Tuning a minibinder against a bacterial SET domain protein

The target is a SET domain-containing protein from bacteria, and the sequence shown may be just one domain of it.

Target sequence: MKTDKVVIKQSDIHGKGVFATRDFKAGEIILQWDKSVILSDVEFERLSDNEKQYVNFMEGVHVYMQEPEKYVNHSSNPNTIAKQFCDIATRDIKEGEEITSNYDEV

Starting binder, 67 residues: MNEEIRALREEIRELFAAHEYSSPNNSRFQMLKKLFHRAVADDAPEEEMEEIREKLERLLEKLEAQI

Predicted complex (target, then binder):
Amino acid sequence: MKTDKVVIKQSDIHGKGVFATRDFKAGEIILQWDKSVILSDVEFERLSDNEKQYVNFMEGVHVYMQEPEKYVNHSSNPNTIAKQFCDIATRDIKEGEEITSNYDEV
Amino acid sequence: MNEEIRALREEIRELFAAHEYSSPNNSRFQMLKKLFHRAVADDAPEEEMEEIREKLERLLEKLEAQI
């Protein structure tokens, strides 16, 4: 899947990844999460591990992530932070860079 | 799947479950949980599961010290 900001391609990190189609500045919102699918605690617990990896818990709700944001990979040197249901650039991002996040040191 | 890996996965699941609501918005806790589910889905080796457990235990120690 592709938008005017990002494209999904094969990643060197894991599986599919999300890649910038243009330059972004630090602080710019790269992706606003599609929140159309919210799961209850029970619904989340019933998911397989394969599905659970695509659920983000934020602000008290389980968001079942949609394309393209579901494919944002983790990196130890990320270029975004996930907050307020968005992926926000933490530094300048060049066209062609993979969009990544890191929660270990946030 | 051998019994040691199964037991380790179960141990990690129990740790997440026991602490799920003590720090609901902790981004490191939620990311480790996503990484755990991915690792299980990918049939990751015991060494990777041990790393996840160690990171989780270290995180939980820090969170408990803050409370």

The site on the target includes a loop at His14, a helical stretch with Asp41, Phe44, Asp49 and Gln53, a strand bearing Asn56 and Phe57, and loops carrying His74, Tyr103, Asp104 and Val106. Every structure and binding change here is a computational prediction, not an observation. Mutations are always in the binder, and each variant is made from and compared with the incumbent, the best design so far.

Problem: Binder Asp42, in helix 2, hydrogen-bonds to target His14. Would p.Asp42Asn be an upgrade for predicted binding?

Solution: No, a downgrade. No reliable complex emerges. Asparagine keeps the shape but drops the charge, which may matter in this starting context.

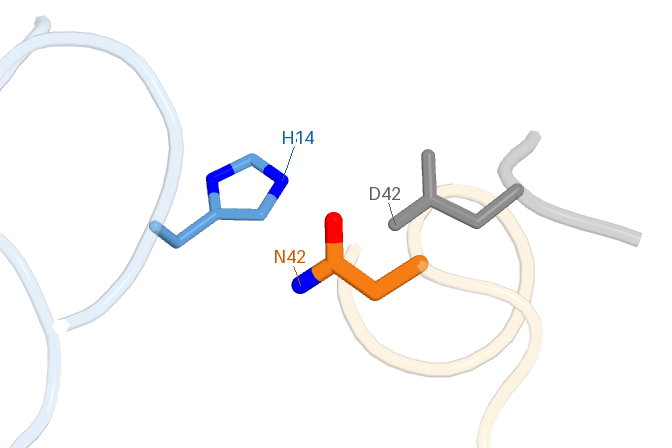
Position 42 in p.Asp42Asn near target His14, with the old side chain gray, the new one orange and target residues blue. The close-ups each come from a single predicted structure, whose polar contacts are dashed; some don't hold up in repeat predictions, and the text doesn't count them.

Problem: Binder Asn25 sits in a loop with no consistent target contact. How does p.Asn25Arg compare with the incumbent?

Solution: It is predicted to underperform. Its placement is uncertain, and the contacts do not explain why.

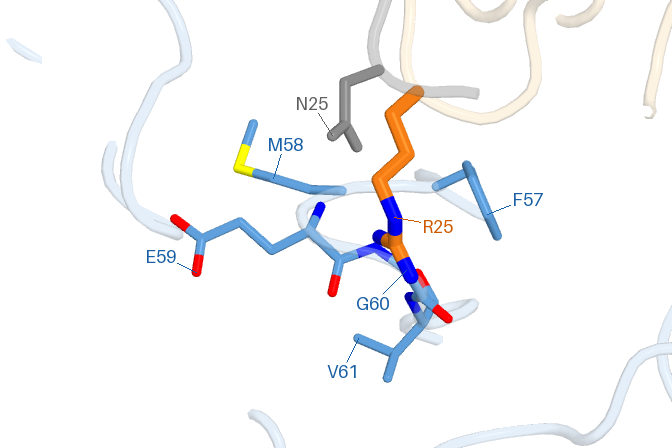
The p.Asn25Arg variant laid onto the earlier pose, near target Phe57 through Val61.

Problem: Binder Val40, in helix 2, rests against target Asp49. Is p.Val40Phe a predicted gain, loss or neutral change?

Solution: A loss, with no dependable binding geometry. A large greasy ring may be a poor neighbor for a carboxylate.

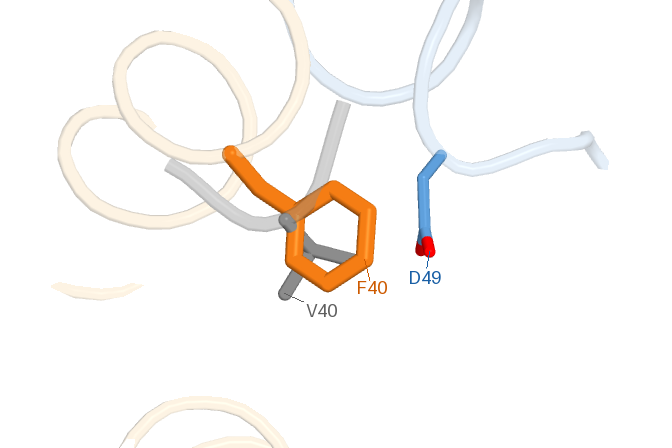
The site of p.Val40Phe beside target Asp49.

Problem: In helix 2, binder Gln30 lies against target Phe57, and Met31 against target His74 and Tyr103. What would you anticipate from p.Gln30His/p.Met31Ser?

Solution: Essentially no predicted change. His30 keeps the Phe57 contact, while Ser31 touches Tyr103 and hydrogen-bonds to its backbone. That bond may offset the lost packing, including that of binder His37 on target Asp49. The incumbent stays.

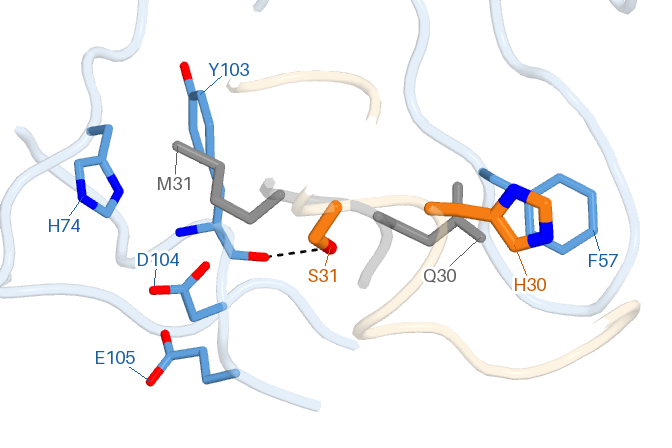
The p.Gln30His/p.Met31Ser pair with target Phe57, His74 and Tyr103.

Problem: Binder Leu35, in helix 2, only grazes target His74. Suppose someone swaps in p.Leu35Arg. Is that an upgrade?

Solution: Yes, a predicted upgrade, and the new incumbent. Arg35 lies against target His74 and Tyr103 and forms a salt bridge with Asp104. Its long chain probably supplies packing while delivering a positive charge to the acid. Binder Met31 gains contact with target Asn56 and Lys34 with Tyr103, although Val40 and Ala41 lose some packing.

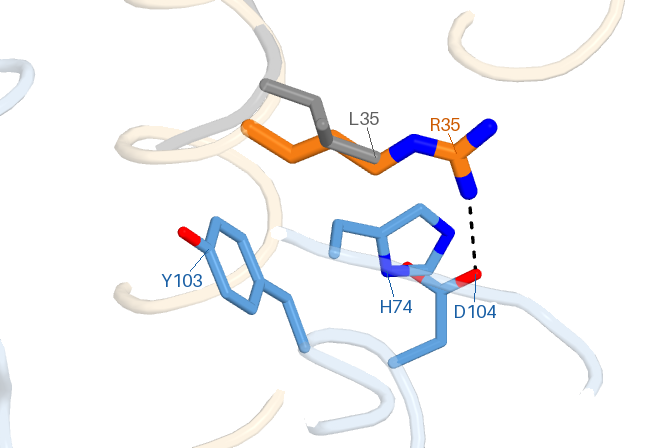
The p.Leu35Arg mutation among target His74, Tyr103 and Asp104.

Problem: Binder Glu20, in helix 1, sits near the like-charged target Glu45, and Arg35 bridges to target Asp104. How does p.Glu20Trp/p.Arg35Asn measure up?

Solution: It is predicted to underperform badly, and no credible complex forms. Short, neutral asparagine cannot make the salt bridge, a likely cause, though the tryptophan may contribute.

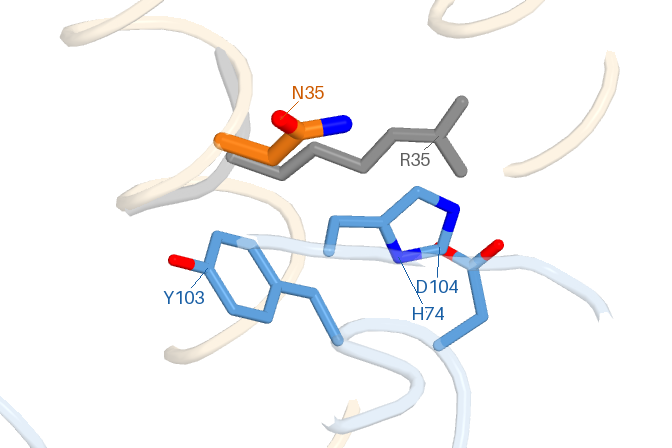
The p.Arg35Asn mutation near target His74, Tyr103 and Asp104.

Problem: Binder Met31 now nestles against target Asn56, Tyr103 and Val106. Would you label p.Met31Ala gain, loss or neutral?

Solution: A large predicted loss, with no settled placement. A lone methyl group probably leaves this patch unfilled and, unlike serine, offers no side-chain hydrogen bond in return.

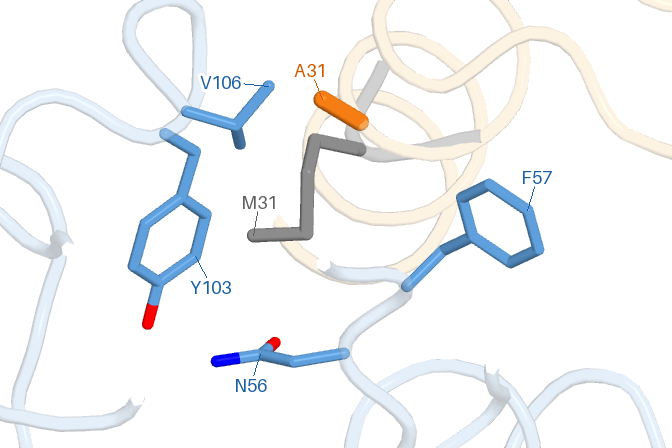
The p.Met31Ala mutation with target Asn56, Tyr103 and Val106.

Problem: Binder Asn25 brushes target Phe57 and Gly60. Lys34, in helix 2, lies along target Gln53 and Tyr103 and hydrogen-bonds to Asn56. What do you expect of p.Asn25Phe/p.Lys34Leu?

Solution: A steep predicted decline, leaving the geometry unresolved. Leucine cannot supply lysine's hydrogen bond, but either mutation could be responsible.

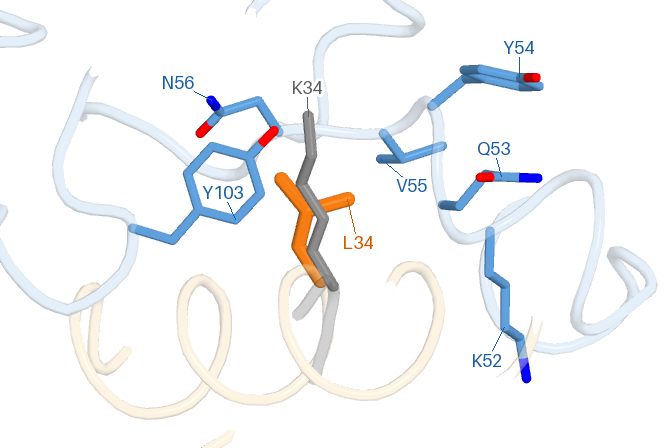
The p.Lys34Leu mutation near target Gln53, Asn56 and Tyr103.

Problem: Binder Glu20 neighbors target Glu45, and Met31 covers target Asn56, Tyr103 and Val106. Would p.Glu20Gly/p.Met31Leu be an upgrade?

Solution: No, a major predicted downgrade without a trustworthy pose. Glycine may loosen helix 1, and branched leucine may fit less well than flexible methionine. The effects cannot be separated.

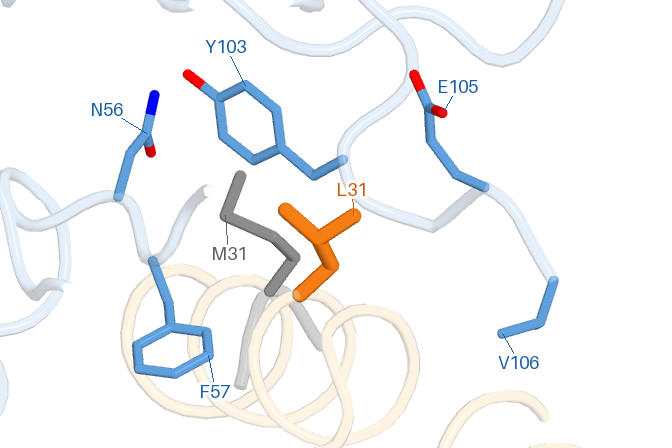
The p.Met31Leu mutation beside target Asn56, Tyr103 and Val106.

Problem: Binder Met31 and Lys34 both touch target Asn56 and Tyr103. How does p.Met31Ile/p.Lys34Asn compare with the incumbent?

Solution: It is predicted to fall far short, with no convincing arrangement. Both replacements have less reach, which may leave the center of the interface poorly filled.

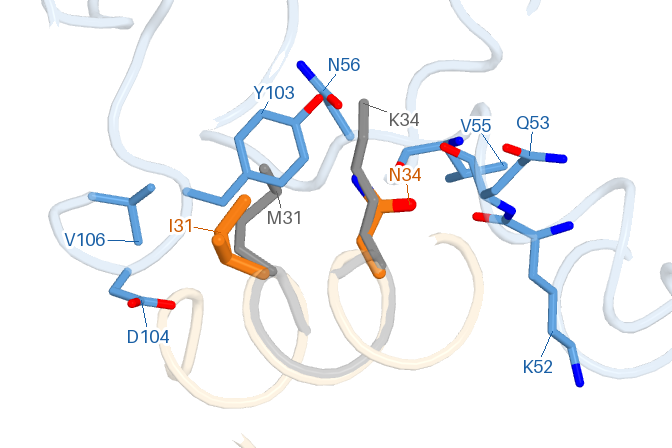
The p.Met31Ile/p.Lys34Asn variant laid onto the earlier pose, with target Gln53, Asn56, Tyr103 and Val106.

Problem: The acid of binder Glu20 lies close to that of target Glu45. Is p.Glu20Ala a gain, a loss or neutral?

Solution: Neutral in the prediction, so the incumbent stays. Ala20 makes no lasting target contact. The repulsion apparently costs little, which suggests that losing this acid does not itself explain the earlier declines.

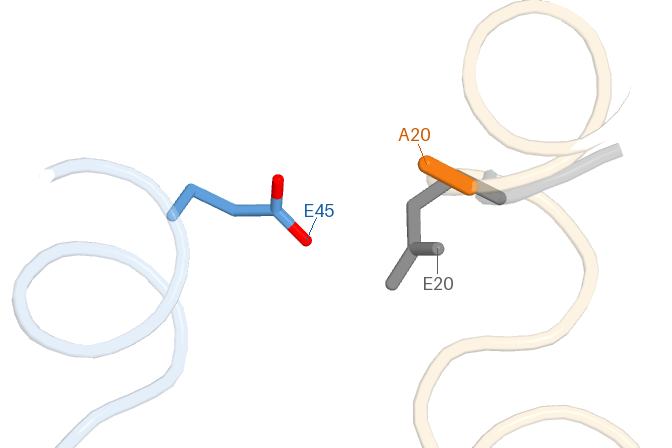
The site of p.Glu20Ala near target Glu45.

Problem: In helix 2, binder Ala41 skims target Asn50 and Gln53, while Asp42 touches and hydrogen-bonds to target His14. What would you anticipate from p.Ala41Asn/p.Asp42Tyr?

Solution: Essentially no predicted change, and neither mutation is kept. Asn41 hydrogen-bonds to target Asn50 and Gln53, and Tyr42 leans on His14 and Gly15. The Asp42 hydrogen bond goes, as does the packing of binder Arg38 on His14, so the trades may cancel.

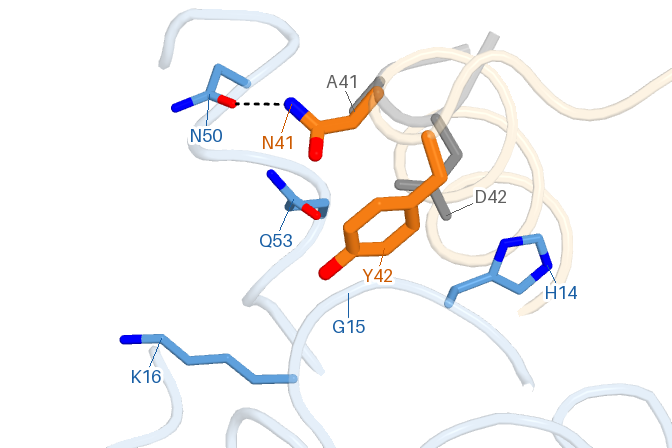
The p.Ala41Asn/p.Asp42Tyr pair with target His14, Gly15, Asn50 and Gln53.

Problem: Binder Met31 sits against target Asn56, Tyr103 and Val106. Suppose it becomes an acid, p.Met31Asp. Is that an upgrade?

Solution: No, a predicted downgrade. The binder shifts, leaving Asp31 only glancing contact with target His74, Ser75 and Asn102, and binder Lys33 leaves target Phe44. A short, charged side chain probably suits this partly hydrophobic patch poorly.

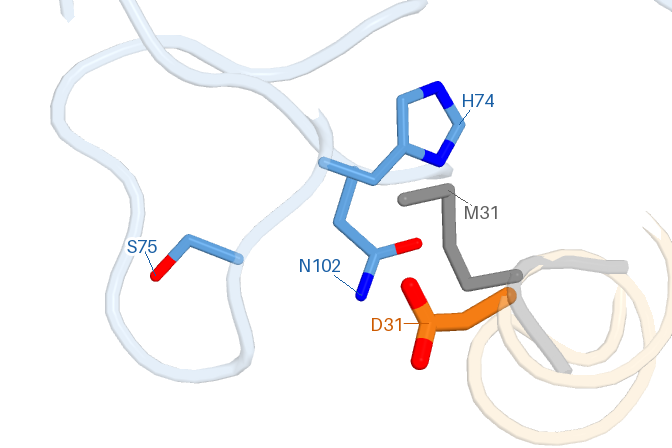
The p.Met31Asp mutation with the old binder laid onto the new pose, near target His74, Ser75 and Asn102.

Problem: Binder Glu20 is near target Glu45, and His37, in helix 2, rests on target Asp49, Lys52 and Gln53. How does p.Glu20Tyr/p.His37Lys fare against the incumbent?

Solution: It is predicted to underperform severely, and its position is undetermined. Lysine might pair with Asp49, but it could also repel Lys52 and lacks the flat ring. The tyrosine may share the blame.

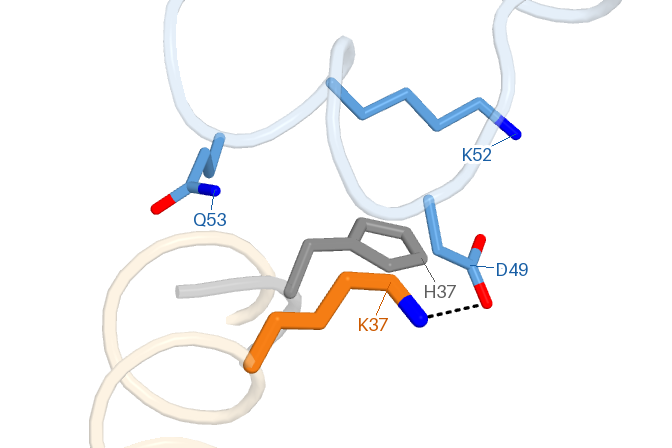
The p.His37Lys mutation among target Asp49, Lys52 and Gln53.

Problem: Binder Ser27, in helix 2, touches target Val106, and Asp42 hydrogen-bonds to target His14. Is p.Ser27Glu/p.Asp42Asn a gain, a loss or neutral?

Solution: A predicted gain, and both mutations enter the incumbent. Glu27 lies against target Phe57 and hydrogen-bonds to the Glu59 backbone. Asn42 touches target His14 and bonds to the Gly15 backbone. Binder Arg38 gains hydrogen bonds to target Gln53 and the Lys16 backbone, and binder Glu48 to His14. These links may secure both ends of helix 2. Since p.Asp42Asn alone sets the starting design back, its effect seems to depend on context.

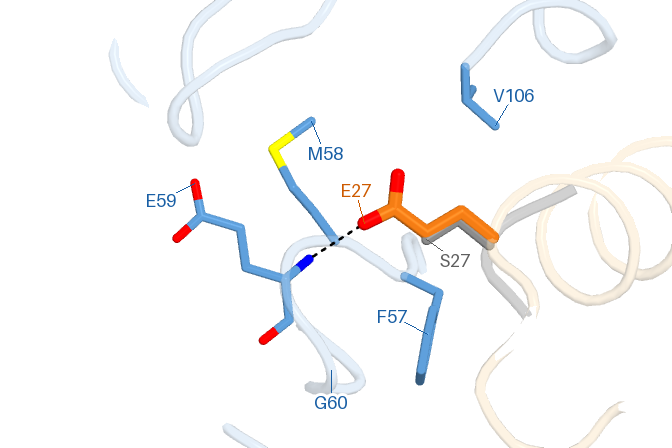
The p.Ser27Glu mutation near target Phe57, Glu59 and Val106.

Problem: Binder Arg35 lies against target His74 and Tyr103 and pairs with Asp104. What would you anticipate from p.Arg35Gln?

Solution: A sharp predicted decline. Gln35 retains only the Tyr103 contact, and binder Arg38 loses its bonds to target Lys16 and Gln53. This single mutation suggests that arginine's charge and reach also steady neighboring contacts.

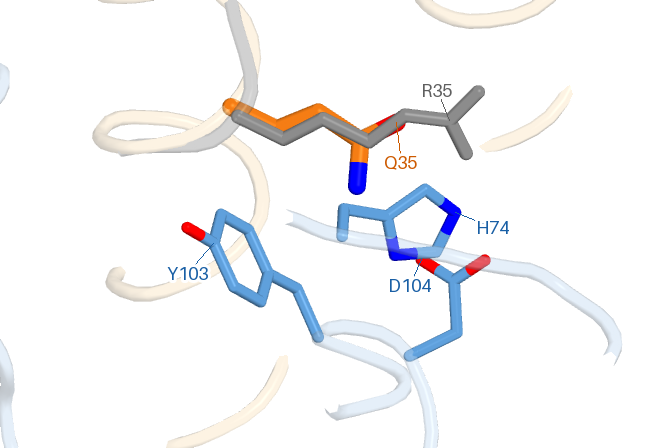
The p.Arg35Gln mutation with target His74, Tyr103 and Asp104.

Problem: Binder Met31 still spans target Asn56, Tyr103 and Val106. Would p.Met31Val be an upgrade?

Solution: No, a large predicted downgrade, with no reliable placement. Valine is hydrophobic but short and branched near the backbone, so greasiness alone seems insufficient.

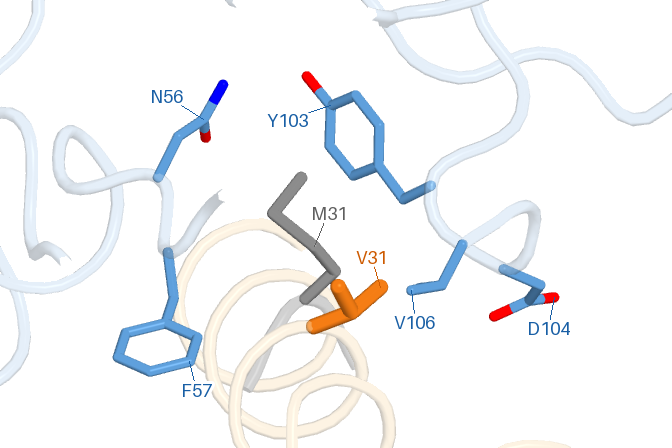
The p.Met31Val mutation beside target Asn56, Tyr103 and Val106.

Problem: Binder Asn25 now rests on target Phe57, and Arg28, in helix 2, on target Val106. How does p.Asn25Arg/p.Arg28Gln compare with the incumbent?

Solution: It is predicted to outperform it, and takes its place. Arg25 keeps the Phe57 contact, forms a salt bridge with target Asp41 and hydrogen-bonds to the Gly60 backbone. Gln28 still touches Val106. Because p.Asn25Arg alone harms the starting design, it may need a loop already lying near the target, or the removal of the nearby Arg28 charge.

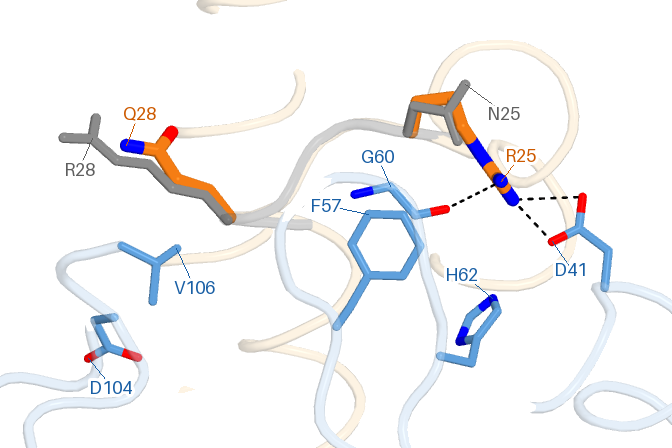
The p.Asn25Arg/p.Arg28Gln pair with target Asp41, Phe57, Gly60 and Val106.

Problem: Binder Glu27 contacts target Phe57 and the Glu59 backbone. Arg38, in helix 2, hydrogen-bonds to target Gln53, Asn73 and the Lys16 backbone. Is p.Glu27Leu/p.Arg38His a gain, a loss or neutral?

Solution: A large predicted loss. Leu27 touches target Phe57 and Val106 but cannot bond to Glu59. His38 bonds to Asn73 and lies against Tyr103, giving up Lys16 and Gln53. Binder Asn42 and Glu48 also lose their bonds to the target's His14 loop. Added packing apparently cannot replace this polar network, though neither mutation is isolated.

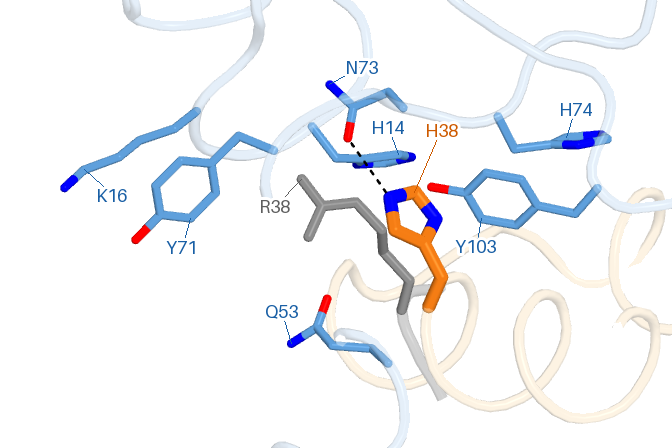
The p.Arg38His mutation near target Lys16, Gln53, Asn73 and Tyr103.

The best design carries p.Asn25Arg/p.Ser27Glu/p.Arg28Gln/p.Leu35Arg/p.Asp42Asn. It is predicted to bind far better than the start, with a confidently modelled interface.

Final binder: MNEEIRALREEIRELFAAHEYSSPRNEQFQMLKKRFHRAVANDAPEEEMEEIREKLERLLEKLEAQI

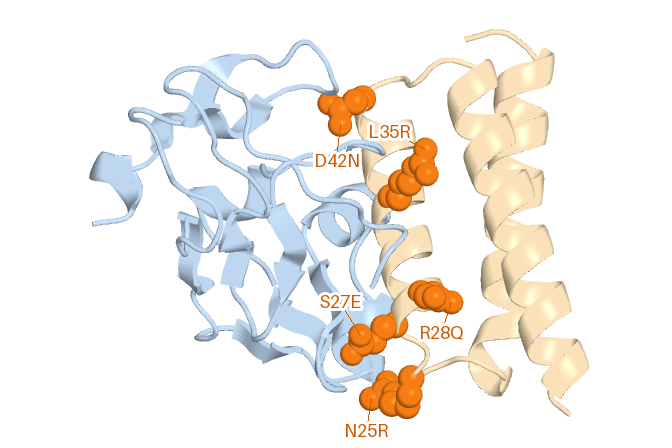
The whole final complex, with the target pale blue, the binder pale orange and side chains that differ from the start as orange spheres.

For this target, the predictions favor a helix of long side chains that combine packing with polar bonds. The clearest preferences are arginine at binder position 35, reaching target His74, Tyr103 and Asp104, and, alongside it, flexible methionine at 31 against target Asn56, Tyr103 and Val106. Paired mutations more tentatively support keeping Lys34 for target Asn56, His37 against target Asp49 and Lys52, and Arg38 as a hydrogen-bond donor to target Lys16, Gln53 and Asn73.

At the edges, the predictions favor binder Arg25 toward target Asp41 and Glu27 toward the target's Glu59 backbone, together with Gln28 and Asn42. These help in combination, so they may not transfer singly. The predictions weigh against shortening Arg35, replacing Met31 with alanine, an acid or a branched residue, and putting a bulky ring at position 40, while removing the charge at position 20 offers no evident benefit.